# Side-chain replacements in an antibody Fv against a RimI-like acetylase

The target is a ribosomal protein S18 acetylase RimI-like enzyme from Actinomycetospora.

Target sequence: MTGPTITLHDARPDAEPGLGALRGYVGDVIGRMNGRPATDEEIDAFVAESPHGGLVPPEGVFVLALGAEDTVLGCAGLRFVGPGVPDDAAEIKRMWTAPAARGLGVGKALLDDLLRRAREAGRARVVLDTRADLVEARTLYERAGFVEVEPYNANPYAQVWYALDLR

Starting Fv: VH: QVQLVQSGAEVKKPGSSVKVSCKASGYSFSFGGPHWVRQAPGQGLEWIGVIYPDAGSTAYNQKFKGRATITADKSTSTAYMELSSLRSEDTAVYYCARIDYRYREPQHALTVWGQGTLVTVSS VL: QIQLTQSPSSLSASVGDRVTITCSASSSFGVFYWYQQKPGKAPKAWIYKTSNLQSGVPSRFSGSGSGTDYTLTISSLQPEDFATYYCQQATEDTSTFGGGTKVEIK

Predicted complex (target, then binder):
Amino acid sequence: MTGPTITLHDARPDAEPGLGALRGYVGDVIGRMNGRPATDEEIDAFVAESPHGGLVPPEGVFVLALGAEDTVLGCAGLRFVGPGVPDDAAEIKRMWTAPAARGLGVGKALLDDLLRRAREAGRARVVLDTRADLVEARTLYERAGFVEVEPYNANPYAQVWYALDLR
Amino acid sequence: QVQLVQSGAEVKKPGSSVKVSCKASGYSFSFGGPHWVRQAPGQGLEWIGVIYPDAGSTAYNQKFKGRATITADKSTSTAYMELSSLRSEDTAVYYCARIDYRYREPQHALTVWGQGTLVTVSS
Amino acid sequence: QIQLTQSPSSLSASVGDRVTITCSASSSFGVFYWYQQKPGKAPKAWIYKTSNLQSGVPSRFSGSGSGTDYTLTISSLQPEDFATYYCQQATEDTSTFGGGTKVEIK
């Protein structure tokens, strides 16, 4: 076999195996916010606030990246409706790569798939918000042609907003 | 001058509905609000929900989902909050509030508040 | 949704006193804010993102906290500081307010 194979699969963020990936994402967010590892109770509470976040059909989609023996390498979501989502856009949410899977092109594979889905849905652009200290993610988005824009939502966790014109 | 001006006080009977207006001036109406917050007599503040006028999307406190409806008219820079199936415990001052976007880095605090609208629900 | 508990619900203090108000959250993932409200008036934003003073807020005010426990402190209480103070948390989906702390003159 040539190098590692990444396969992409639709999943629900509120059920396994998608939930495990979502919890990885949430743990990273909370940990960065608080400067210490997140607890299971903190992650549980975050997930309970918005169990699927609009990342289920038809409002959106949640995608897992899987490796050998269905090991979860990462996740990302795309939603077409939700608080602050512009009506001509699709919004990327919950982009995450497992620590052991970094450097394997997982983020790029997920991003490329979500951009394809946004184009297929006829959206004029893709938007996202992120934290300024997520340098690897920001580099990925900028290499894909995303540009920093003025805030399009009031997400209190967000520090930087990006858009990519699909037209 | 950044302002939010609300409609006047209302007296309602249980089971009816109320629609409070909030007219914005002095800034762009398109982004991040207004939010709606209420305060019952002698009680604390309670968040109801928010609208994003450009997107037309809303988010609600689960307590009010199904009873509260937040809308906006961009042409008049006016937002509305309608609360249906009123009960006596809905007696409160209803505020609209929003984030001030004059800062380069969003502070996300509710810095601009309307004057409040007293809604009294009694038989 | 995150529950916020403010303590105390009220306090009496003299001009010049150091006053501390606490806000405890059921979960540590919300972003925290403080508001001042005087009778008959709308609330005013006071402190954003835990510790940043809004424009025009005197330097005698400070905010601190992390995780589930947050405080607002007035280092030397002044006559204009008698008001009710509310904490607020916000997530990307919802917001909640604390029950308030009324600061009264002795």

Numbering runs sequentially along each chain, with no antibody numbering scheme. The structures and binding effects here are a prediction model's informed guesses, and none has been measured.

The starting light chain covers target loop residues P156 and Y157. Light-chain F29 rests against target helix residues I30, A45 and F46, while light-chain E92 forms salt bridges with target K93 and R94. The heavy chain reaches the target loops around P83 and P151. Each candidate is made from, and compared with, the best design so far, called the incumbent.

## Light-chain F29M/T91L

F29M/T91L is predicted to bind far worse. Methionine removes the ring lying against target I30, A45 and F46, and leucine cannot make threonine's hydrogen bond to target E49. Either loss could matter, but the model offers no reliable pose to inspect. The starting design stays.

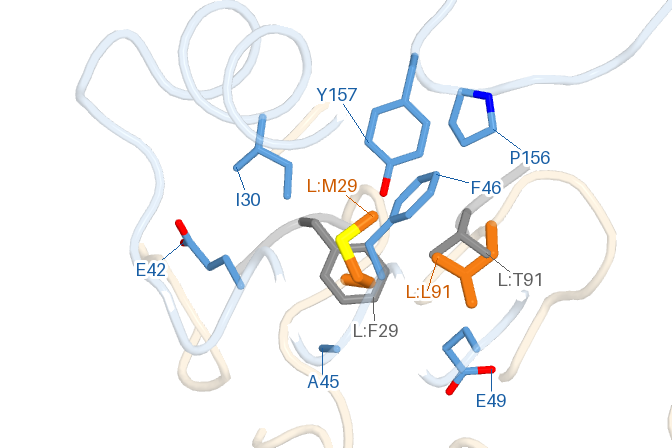
Light-chain F29M/T91L near target I30, F46, E49 and Y157, with old side chains gray, new ones orange and target residues blue. These views use one predicted model apiece and draw its polar contacts as dashes; a bond that most other predictions lack is treated as absent in the text.

## Heavy-chain S57N with light-chain T91V

This pair is a large predicted loss. In the incumbent, heavy-chain S57 hydrogen-bonds to the backbone of target G82 and G84, and light-chain T91 to target E49. Valine keeps threonine's shape without its hydroxyl, and asparagine may be too long for serine's place. With the complex uncertain, neither explanation can be checked.

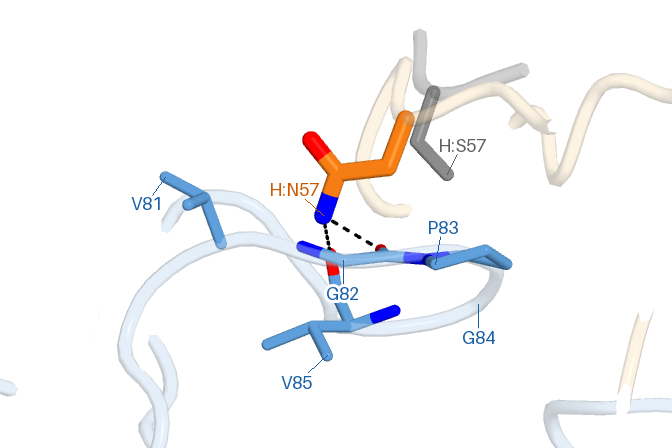
Heavy-chain S57N beside target G82, P83 and G84.

## Heavy-chain P106D with light-chain D93F

This candidate is predicted to bind about as well as the incumbent, which stays. Light-chain F93 removes a negative charge near target E49 and lies against E49, S50 and P83. Heavy-chain D106 gives up proline's contact with target W161, though heavy-chain Q107 takes it over, and heavy-chain A59 leaves target P83. The gains and losses may simply cancel.

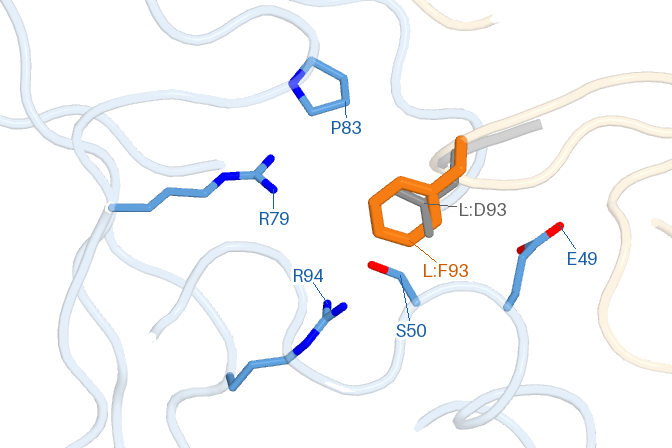
Light-chain D93F with target E49, S50 and P83.

## Light-chain G30D/A90M

By the model, G30D/A90M is much less likely to bind. Light-chain G30 only grazes target M33 and Y157, and light-chain A90 sits against target P156. Both replacements add bulk beside that loop, so crowding is plausible, although no dependable structure emerges to show it.

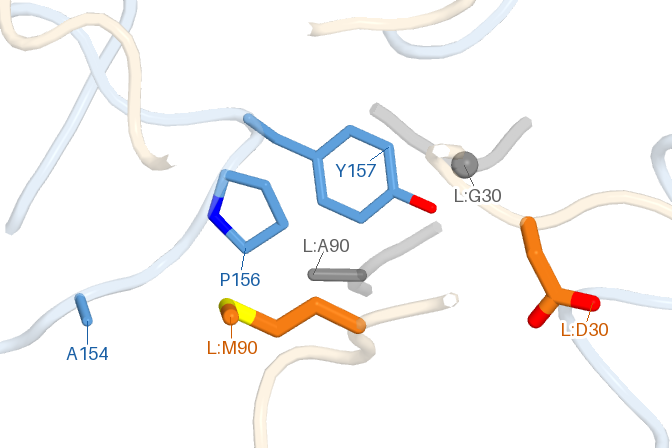
Light-chain G30D/A90M near target A154, P156 and Y157.

## Heavy-chain Y52H/S57D with light-chain T91Q

Together these give a large predicted loss, and the Fv cannot be placed with confidence. Histidine shrinks the ring that spans target P83, G84, N153 and A154. Aspartate puts a charge where serine bonds to the target backbone, and glutamine lengthens the partner of target E49. Any of the three could be responsible.

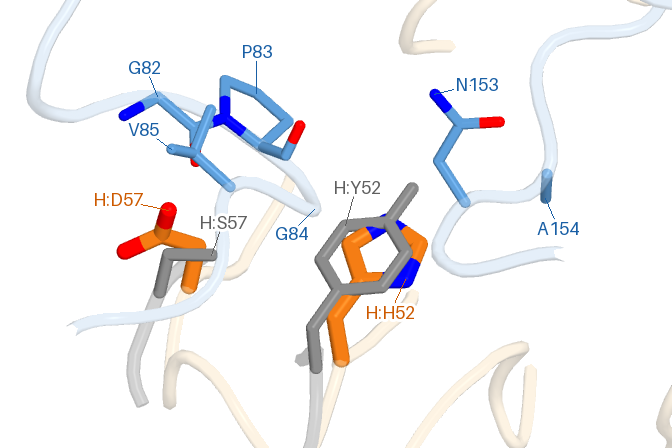
Heavy-chain Y52H/S57D among target G82, P83, G84, N153 and A154.

## Heavy-chain A59L with light-chain E92A

The Fv with both replacements is predicted to bind far worse. Alanine cannot reproduce the salt bridges from light-chain E92 to target K93 and R94, and offers less surface to N155 and Y157. That looks costly, but leucine might also crowd target P83, which heavy-chain A59 already touches. There is no trustworthy pose to separate the two.

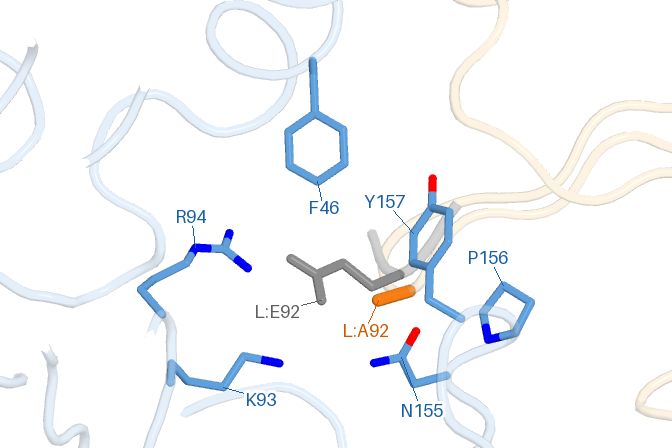
Light-chain E92A with target K93, R94, N155 and Y157.

## Heavy-chain F31S with light-chain D93L

This pair is predicted to bind better and becomes the incumbent. Light-chain L93 rests against target E49, replacing a close approach of like charges. Heavy-chain S31 only brushes target P151, which phenylalanine covered.

Other contacts also disappear: heavy-chain S57 with target G82, heavy-chain A59 with target P83, and light-chain T91 with target Y157. Relief of repulsion in this pose may outweigh them. However, the candidate containing D93F removes the same charge without a gain, and neither replacement here is tested alone.

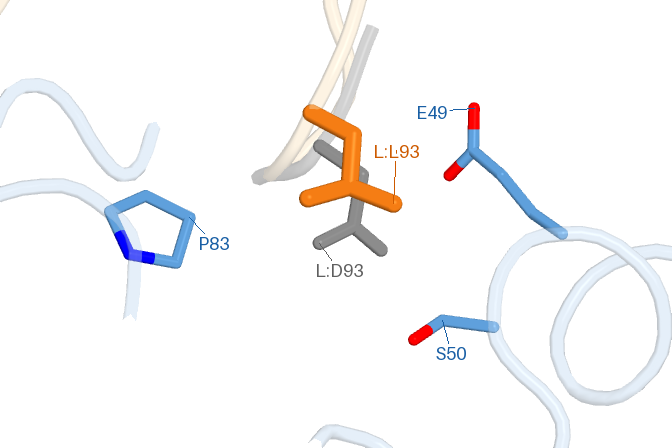
Light-chain D93L beside target E49, S50 and P83.

## Heavy-chain D54Y with light-chain V31G

The result is a large predicted loss, with no settled pose. Light-chain V31 lies against target P156 and Y157, and glycine removes that nonpolar surface while making the backbone more flexible. Heavy-chain D54 has only marginal contact with target D87. The old contacts make V31G the likelier cause, without proving it.

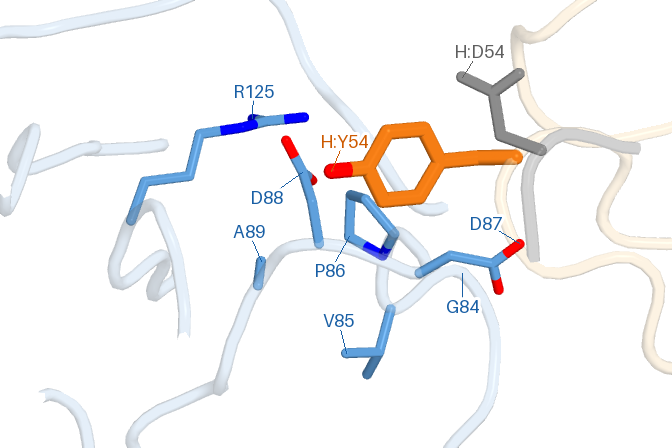
Heavy-chain D54Y laid onto the incumbent's pose, near target P86, D87 and R125.

## Heavy-chain S57R with light-chain S28T/L93K

This candidate is far less likely to bind, by the model, and its placement is unreliable. Arginine adds a long charged chain where serine skims target G82 to G84. Threonine adds a branch at the hydrogen bond to target E42. Lysine might seem a good partner for target E49, but the site also carries positive charges, so that pairing is not assured.

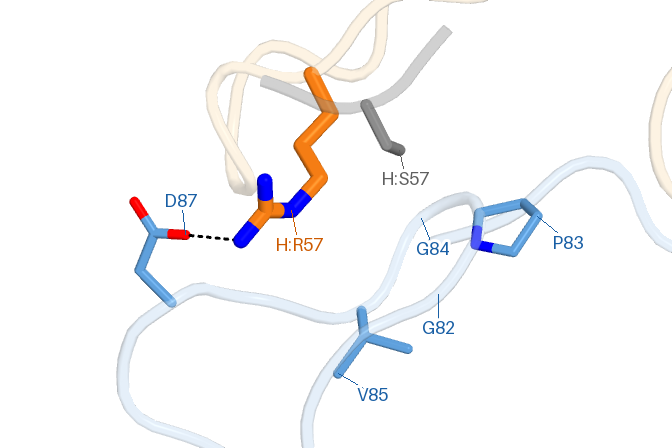
Heavy-chain S57R near target G82, P83, G84 and D87.

## Heavy-chain S30T/Y52F/D54Y

S30T/Y52F/D54Y brings a predicted gain, and all three carry forward. The pose shifts. Heavy-chain T30 hydrogen-bonds to target E150, where serine had no stable partner. The ring at heavy-chain 52 moves from target P83 and G84 to P151, Y152, N153 and A154, and heavy-chain Y54 lies along target V149 and E150.

Heavy-chain S57 now touches target G84 and P86 and bonds to the backbone of target Y152. In exchange, heavy-chain A55, Y101 and H108 lose contacts with target G84, N153 and P156, respectively. Broader coverage of the V149 to A154 stretch probably helps, but the credit belongs to the set.

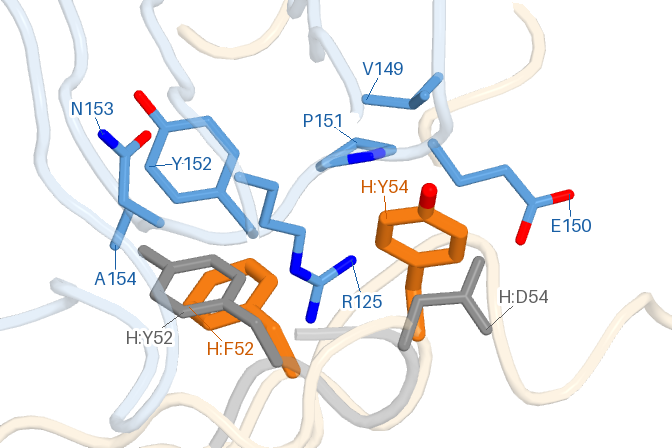
Heavy-chain Y52F/D54Y along target V149 to A154, with the old binder laid onto the new pose.

## Heavy-chain S57A with light-chain F29L/T94R

These replacements are predicted to bind far worse than the new incumbent, and yield no convincing complex. Alanine lacks the hydroxyl for bonding to the target Y152 backbone. Leucine replaces a ring touching target I30, A45, F46 and Y157, and arginine adds bulk and charge where threonine hardly reaches target E49. Their separate costs are unknown.

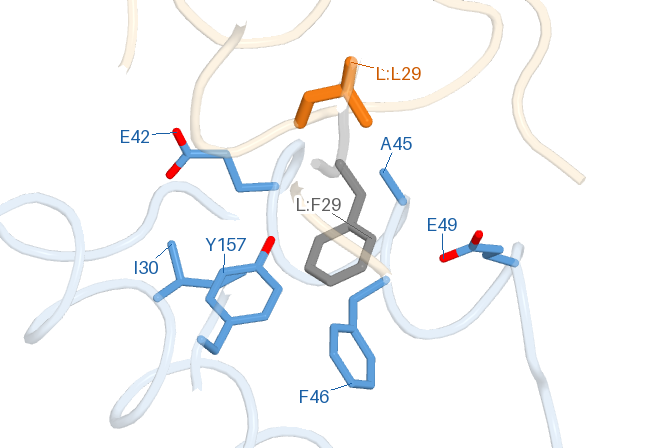
Light-chain F29L laid onto the incumbent's pose, among target I30, A45, F46 and Y157.

## Heavy-chain F52G

F52G alone causes a large predicted loss. Glycine removes the whole side chain lying across target P151 to A154, and the model no longer settles on a pose. The ring appears to be an anchor, although added flexibility in the binder loop may contribute.

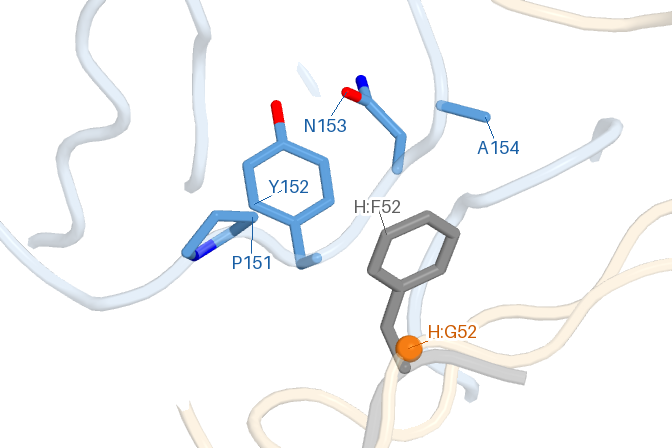
Heavy-chain F52G laid onto the incumbent's pose, beside target P151 to A154.

## Heavy-chain Y101D/R104Q with light-chain L93I

By the model, this candidate is less likely to bind. Heavy-chain D101 loses tyrosine's packing against target P151 and W161. Light-chain I93 only skims target S50 and P83, whereas leucine rested on E49 and P83. Heavy-chain Q107 also loses its bond to the target P156 backbone.

R104Q removes a positive charge near target R138, and heavy-chain H108 gains contacts with target P156 and A158. These apparently fail to compensate, and the incumbent stays.

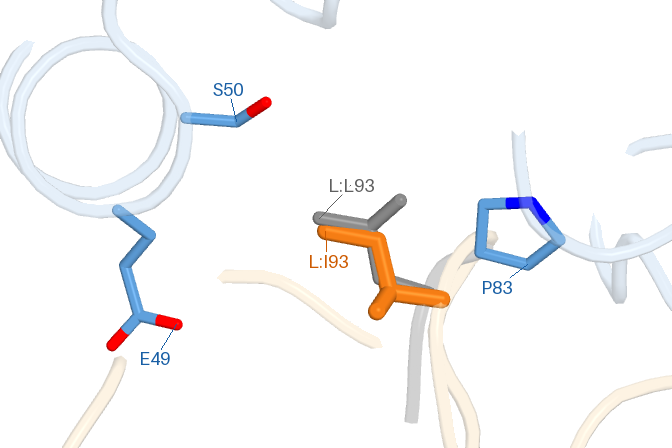
Light-chain L93I near target E49, S50 and P83.

## Light-chain F29L

On its own, F29L is predicted to bind far worse. Leucine keeps target F46 and picks up E49, but loses I30, A45 and Y157. Being hydrophobic seems insufficient here: the larger, flat ring probably bridges the helical patch and the loop. This replacement could also account for the earlier loss of the triple containing it.

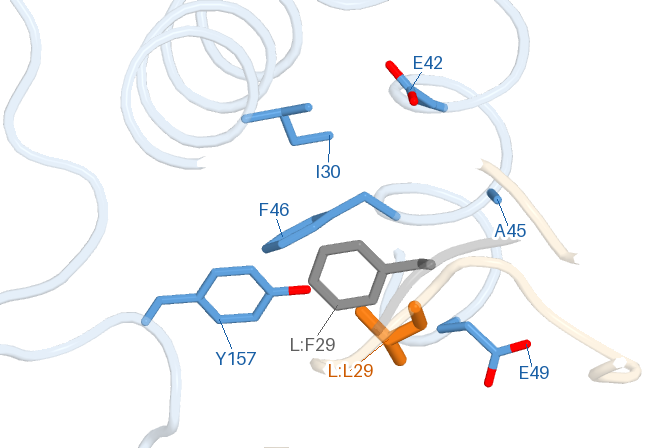
Light-chain F29L with target I30, A45, F46, E49 and Y157.

## Light-chain L93D

L93D is a predicted gain and becomes the incumbent. Aspartate keeps the contact with target P83 and forms a salt bridge with target R79, although heavy-chain Q107 loses its bond to target P156.

This restores the starting residue, which originally sat near the like charge of target E49. The intervening shift in pose presumably lets it reach a positive partner, so a position's preference can depend on changes in the other chain.

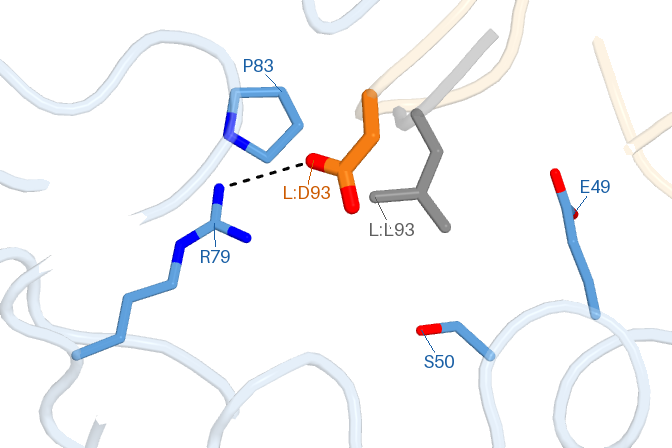
Light-chain L93D with target E49, S50, R79 and P83.

## The resulting design and the target's preferences

The best design overall is: VH: QVQLVQSGAEVKKPGSSVKVSCKASGYSFTSGGPHWVRQAPGQGLEWIGVIFPYAGSTAYNQKFKGRATITADKSTSTAYMELSSLRSEDTAVYYCARIDYRYREPQHALTVWGQGTLVTVSS VL: QIQLTQSPSSLSASVGDRVTITCSASSSFGVFYWYQQKPGKAPKAWIYKTSNLQSGVPSRFSGSGSGTDYTLTISSLQPEDFATYYCQQATEDTSTFGGGTKVEIK

It carries heavy-chain S30T/F31S/Y52F/D54Y with the original light chain. It is predicted to bind far better than the start, with a confidently modelled interface.

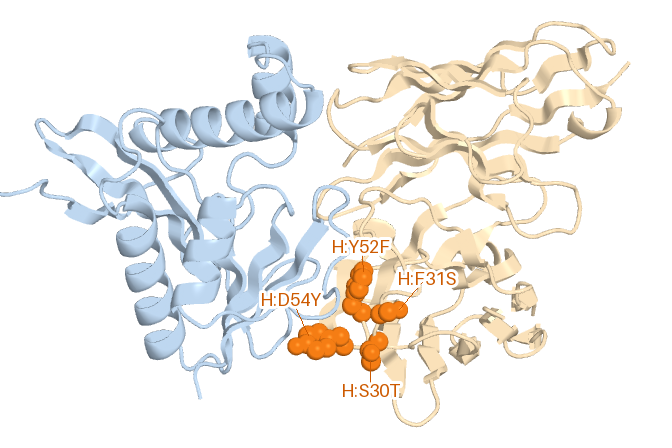
The final complex, with the target pale blue, the binder pale orange and side chains that differ from the start as orange spheres.

The predictions favor two aromatic anchors, each supported by a single replacement: light-chain F29 against target I30, F46 and Y157, and heavy-chain F52 across target P151 to A154. In the final pose they also favor aspartate over leucine at light-chain 93, facing target R79.

Other preferences rest on combined replacements and modelled contacts. Charges pair light-chain E92 with target K93 and R94, and heavy-chain R104 with target E148. Small hydroxyl residues at heavy-chain 30 and 57 bond to target E150 and the Y152 backbone, while heavy-chain Y54 and Y101 cover target V149 to P151. Compact residues at light-chain 30, 31 and 90 fit around target P156 and Y157.

The predictions argue against shrinking either anchor and, less directly, against removing the light-chain E92 charge, replacing heavy-chain S57 or light-chain T91, or adding bulk beside target P156.